# Antibody side chains against a carboxymuconolactone decarboxylase-like protein

The target was a carboxymuconolactone decarboxylase-like domain-containing protein from Lactobacillales.

Target sequence: MEDRYSQGFNKMESQLGESGKSILASFPEKFEDIGKYILEFVFADLGGRNILEDKYREMITIVSLISQGDTANQLKLHISCALDAGLTENEVAETIIQCVPHVGFPKVLNAISIASFVFEQRNEDENE

Starting antibody Fv, numbered sequentially along each chain: VH: QVQLVQSGAEVKKPGASVKVSCKASGYTSNNYFMHWVRQAPGQGLEWIGYILIRGGVTYYNQKFKNRVTMTRDTSTSTAYMELSRLRSEDTAVYYCARLTPLLFPEGSPQYIWGQGTTLTVSS VL: DIQMTQSPSSLSASVGDRVTITCKASQSLYSYFINWLNWYQQKPGKAPKLLIYAGSNLQSGVPSRFSGSGSGTDFTLTISPVQAEDFATYYCQQSYKDPYTFGAGTKLELK

All structures and changes in binding described here were predicted by computation, and none was measured.

## Contacts across the binding loops

Trial 1 combined heavy-chain F104->I and light-chain F33->Y. The predicted outcome was a less stable complex than that of the parent, the best design so far. Heavy-chain F104 had rested against target I23 and S26, with a backbone hydrogen bond to S26, whereas isoleucine kept only the packing on S26. Light-chain Y33 still met target K76 and F117 but lost V118 and Q121. Both mutations gave up nonpolar contact, so either could have been responsible.

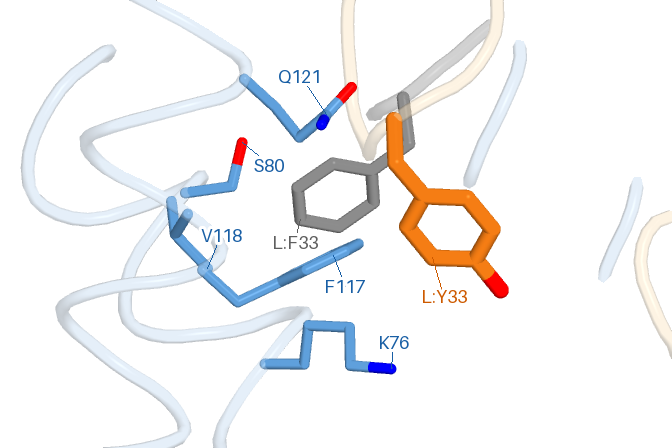
Light-chain F33->Y is shown near target K76, F117, V118 and Q121, with the old side chain gray, the new one orange and target residues blue. Each close-up shows one of several predicted models, with close polar atoms joined by dashes; the text counts only contacts that most of the models share.

Trial 2 paired heavy-chain F33->S with light-chain D98->F, and our model suggested that they greatly hindered recognition of the target. In the parent, heavy-chain F33 lay against target F9, K21 and A25, while light-chain D98 formed a salt bridge with target K21 close to the like-charged E13. The variant could not be placed reliably, so lost ring packing and lost charge pairing were only plausible causes.

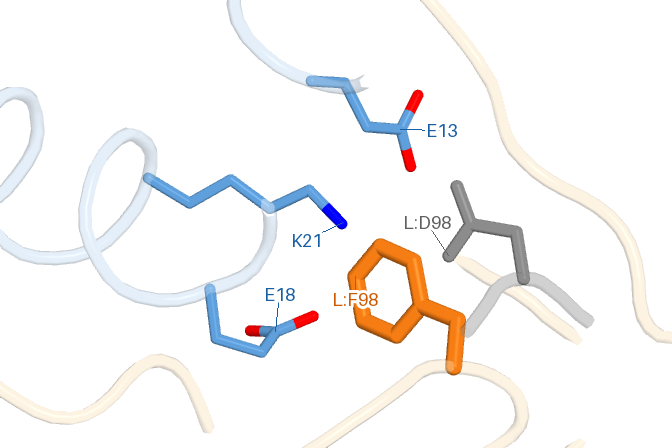
Light-chain D98->F is shown with target E13, E18 and K21.

Trial 3 introduced heavy-chain R54->D and V57->Y with light-chain F33->I. The predicted interaction suffered badly. Heavy-chain R54 had formed salt bridges with target E32 and D33, which would be expected to repel an aspartate. The other mutations altered side chains that had also touched the target: heavy-chain V57 at target Y5, S6 and F9, and light-chain F33 around target F117. No dependable structure emerged, and the effects could not be separated.

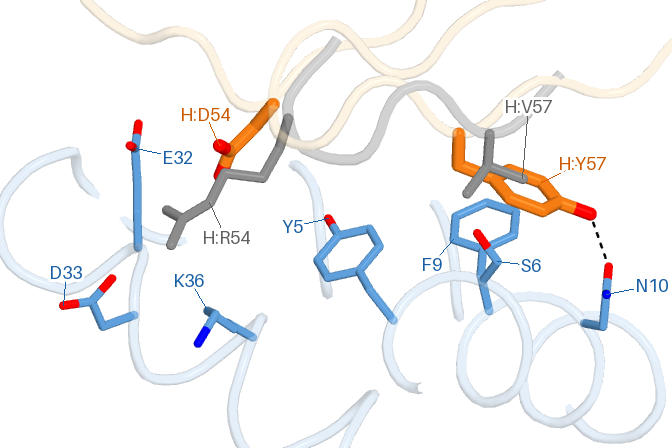
Heavy-chain V57->Y and R54->D are shown with target Y5, S6, F9, E32, D33 and K36.

Trial 4 made heavy-chain N31->S and F33->S together with light-chain Y32->F. The computed outcome was a strongly destabilized complex. In the parent, heavy-chain N31 hydrogen-bonded to the backbone of target E32, and light-chain Y32 touched target S19 and L77. The new contacts were too uncertain to describe. Heavy-chain F33->S had now appeared in two large losses, which cast suspicion on it without isolating it.

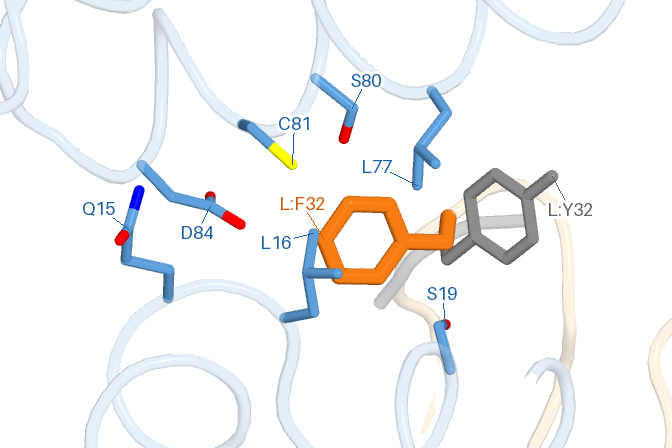
Light-chain Y32->F is shown with target L16, S19, L77, S80, C81 and D84.

## CDR-H3 and the light-chain loops

Trial 5 combined heavy-chain P105->R and light-chain Y96->N. Our model suggested that the pair enhanced recognition, and the variant became the parent. Heavy-chain R105 kept the proline's contact with target P28 and also reached S26. Nearby, heavy-chain F104 gained packing on target S22, while heavy-chain L103 lost its packing there and moved its backbone hydrogen bond from target S26 to S22. Light-chain position 96 only grazed target E18 before and after. Removing the rigid proline may have let the loop settle differently, although neither mutation was tested alone.

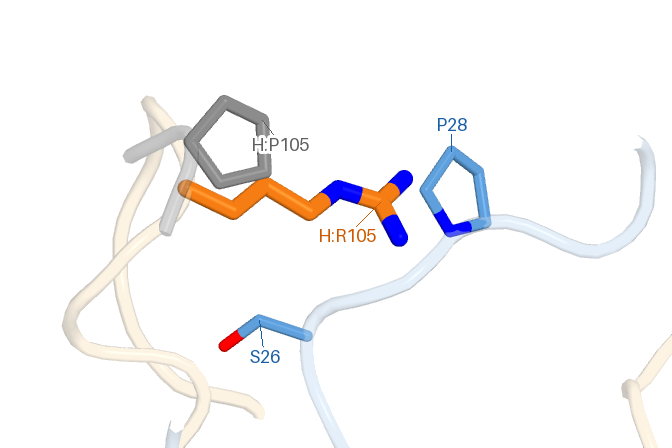
Heavy-chain P105->R is shown with target S26 and P28.

Trial 6 tested light-chain Y32->F alone. The predicted interaction benefited, and the mutation was carried forward. In the current parent, the tyrosine lay among target L16, S19, L77, S80 and C81, hydrogen-bonding to target D84 and the backbone of Q15. Phenylalanine kept the packing without those bonds, and heavy-chain R54 gained a backbone hydrogen bond to target Y5. A buried hydroxyl must repay the cost of leaving water, and this one perhaps did not. The loss in trial 4 therefore probably came from its heavy-chain mutations.

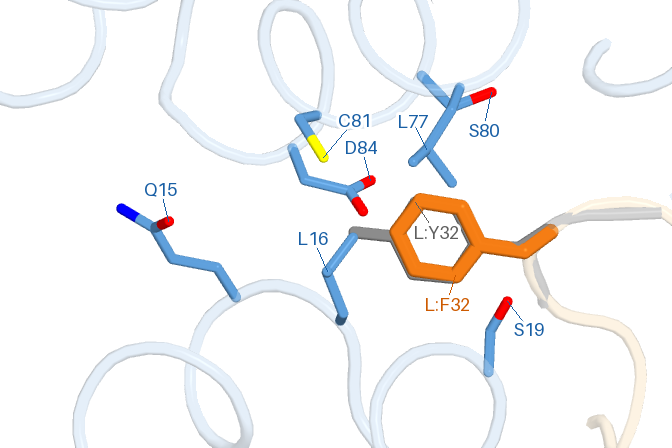
Light-chain Y32->F is shown among target Q15, L16, S19, L77, S80, C81 and D84.

## The surface around target F9 and K21

Trial 7 made the single mutation heavy-chain Y50->R. The predicted outcome was a far less stable complex. The tyrosine had leaned on target F9 and K21, and the variant had no trustworthy placement. Arginine probably suited this site poorly because it removed an aromatic surface and brought positive charge toward a lysine.

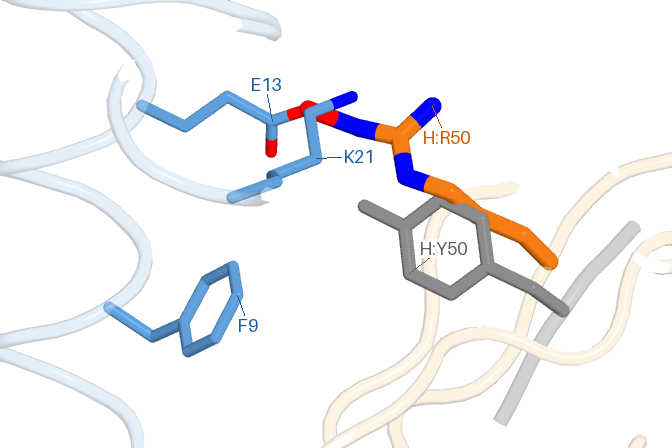
Heavy-chain Y50->R is shown with target F9, E13 and K21.

Trial 8 paired heavy-chain F33->Y and R105->K, which our model suggested hindered recognition. The tyrosine retained packing on target F9, K21 and A25 and added a hydrogen bond to the K21 backbone. The lysine, however, only brushed target S26, where arginine had packed. Heavy-chain R54 also lost its contacts with target Y5 and K36. Even conservative exchanges could thus accompany losses elsewhere, which may have outweighed the added bond.

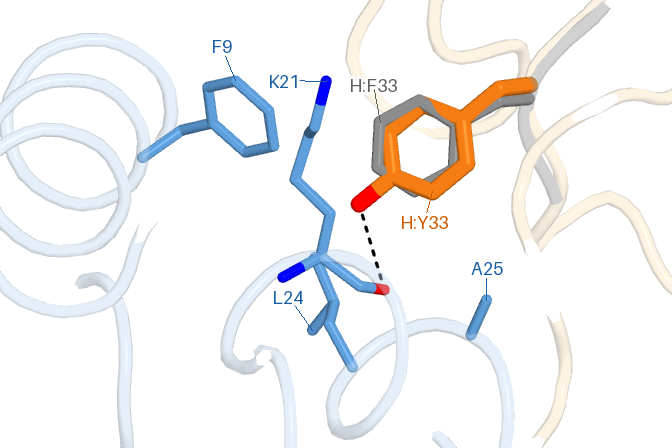
Heavy-chain F33->Y is shown with target F9, K21, L24 and A25.

Trial 9 combined heavy-chain Y50->P and light-chain D98->E. The modelled interaction suffered severely. Glutamate behaved like the aspartate, bridging to target K21 while sitting near the acidic E13 and E18. Proline lost the tyrosine's hold on target F9 and K21, although heavy-chain Y59 now touched those residues. Taken with trial 7, this pointed to removal of the heavy-chain Y50 ring as the likelier cause.

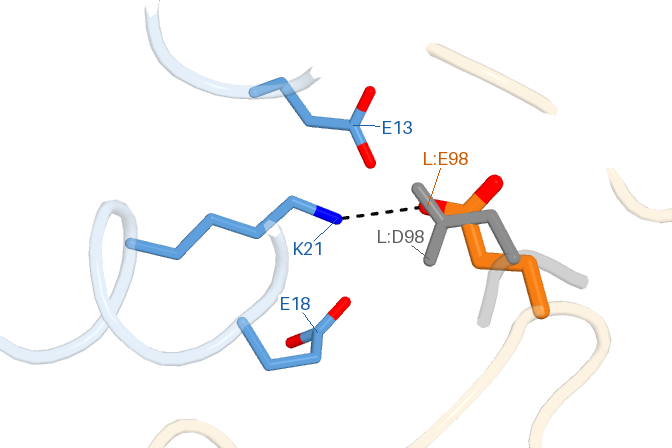
Light-chain D98->E is shown with target E13, E18 and K21.

## The regions around target Y5, S26 and E32

Trial 10 introduced heavy-chain N31->Y and V57->F. The computed outcome was a destabilized complex. The asparagine had touched target E32 and hydrogen-bonded to the L24 backbone. Tyrosine instead packed against target L24, E32 and G35, and bonded to Y5 and the backbones of G35 and K36. Heavy-chain F57 kept target S6 and F9 but exchanged Y5 for N10. These contacts looked richer and did not explain the loss.

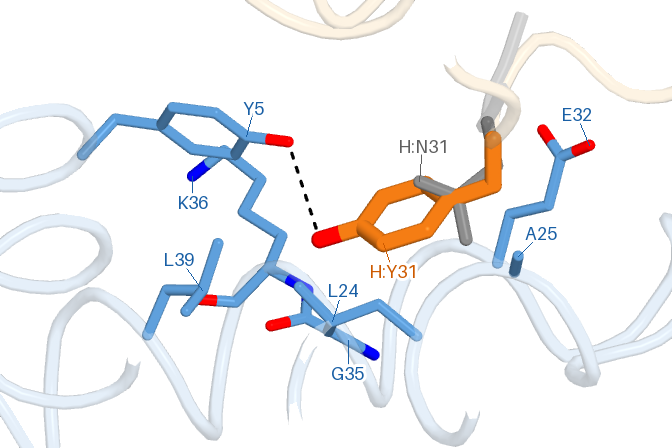
Heavy-chain N31->Y is shown with target Y5, L24, E32, G35 and K36.

Trial 11 made heavy-chain N30->S and L102->K with light-chain Y30->N. Our model suggested enhanced recognition, and all three passed into the parent. Heavy-chain S30 formed a backbone hydrogen bond to target E32, which the asparagine had scarcely reached, while heavy-chain N31 lost its packing there. Heavy-chain position 102 shifted from target A25 to S26. Light-chain N30 stayed against target D125 but lacked the tyrosine's hydrogen bond to Q121. Lysine may have complemented the acidic stretch that follows target S26, but it formed no salt bridge, and the gain could be assigned only to the set.

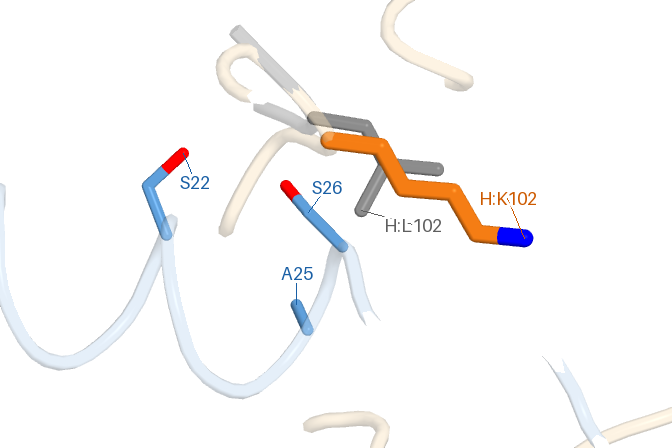
Heavy-chain L102->K is shown with target S22, A25 and S26.

Trial 12 paired heavy-chain T28->Y and R54->V, and the predicted interaction suffered. The tyrosine found no lasting partner where threonine had touched target E29. Valine merely skimmed target Y5 and E32, giving up the arginine's salt bridges to E32 and D33 and its packing on Y5 and K36. Heavy-chain N31 and F104 also lost hydrogen bonds. As in trial 3, the result was consistent with a preference for a long, positive side chain at heavy-chain position 54.

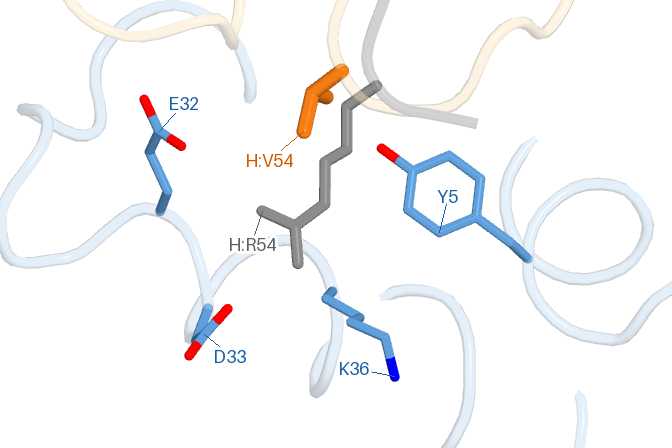
Heavy-chain R54->V is shown with target Y5, E32, D33 and K36.

## CDR-L1 and the target's C-terminal region

Trial 13 combined heavy-chain S30->E and G55->N with light-chain F33->I. The predicted outcome was a greatly destabilized complex. Heavy-chain E30 lost the serine's bond to target E32, perhaps through charge repulsion, and neighbouring heavy-chain T28, S29 and N31 lost contacts too. Light-chain I33 retained target F117 and Q121 but no longer covered K76, S80 or V118. Gains elsewhere, including a hydrogen bond from heavy-chain N55 to target Y5, apparently did not compensate.

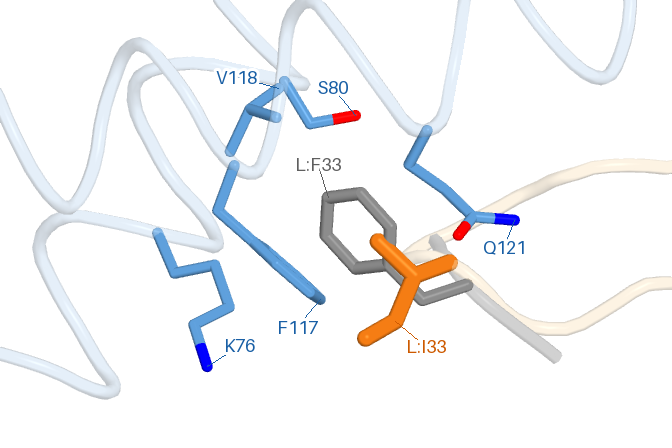
Light-chain F33->I is shown with target K76, S80, F117, V118 and Q121.

Trial 14 tested light-chain S28->R. Our model suggested that recognition was essentially unaffected, and the parent was retained. Serine had hydrogen-bonded to target D125, whereas arginine lay against that residue and bonded to its backbone. Light-chain N30 gained a hydrogen bond to target D125, while heavy-chain S29 and R54 lost theirs to target E32 and Y5, respectively. The changes seemed roughly to cancel.

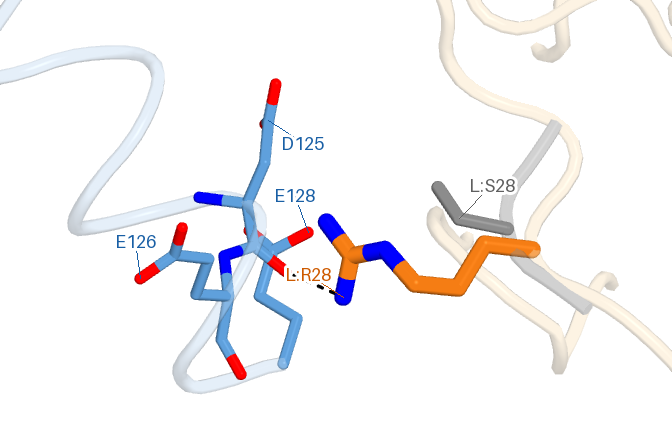
Light-chain S28->R is shown with target D125, E126 and E128.

## The whole interface

The best design came from trial 11 and was predicted to bind far better than the start, with a confidently modelled interface. It carried heavy-chain N30->S, L102->K and P105->R, and light-chain Y30->N, Y32->F and Y96->N.

Final sequence: VH: QVQLVQSGAEVKKPGASVKVSCKASGYTSSNYFMHWVRQAPGQGLEWIGYILIRGGVTYYNQKFKNRVTMTRDTSTSTAYMELSRLRSEDTAVYYCARLTPKLFREGSPQYIWGQGTTLTVSS VL: DIQMTQSPSSLSASVGDRVTITCKASQSLNSFFINWLNWYQQKPGKAPKLLIYAGSNLQSGVPSRFSGSGSGTDFTLTISPVQAEDFATYYCQQSNKDPYTFGAGTKLELK

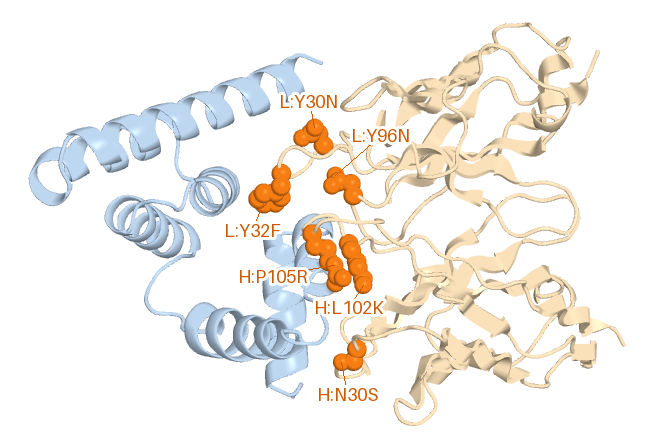
The whole final complex is shown with the target pale blue, the binder pale orange and the side chains that differ from the start as orange spheres.

The predictions favored aromatic rings on the target's nonpolar patches: heavy-chain F33 and Y50 against target F9 and K21, heavy-chain F104 against target I23, light-chain F32 against target L16 and L77, and light-chain F33 against target F117 and V118. Single mutations supported tyrosine over arginine at heavy-chain position 50 and phenylalanine over tyrosine at light-chain position 32. The other preferences were inferred from combined mutations.

Around these rings, the predictions favored complementary charge, with heavy-chain R54 facing target E32 and D33 and an acid at light-chain position 98 facing target K21. They also favored a small, neutral residue at heavy-chain position 30, and a CDR-H3 bearing K102 and R105 whose backbone bonded to target S22 and S26. They argued against replacing the rings with nonaromatic side chains, placing acids beside target E32, and assuming that extra bulk or another hydrogen bond would improve binding.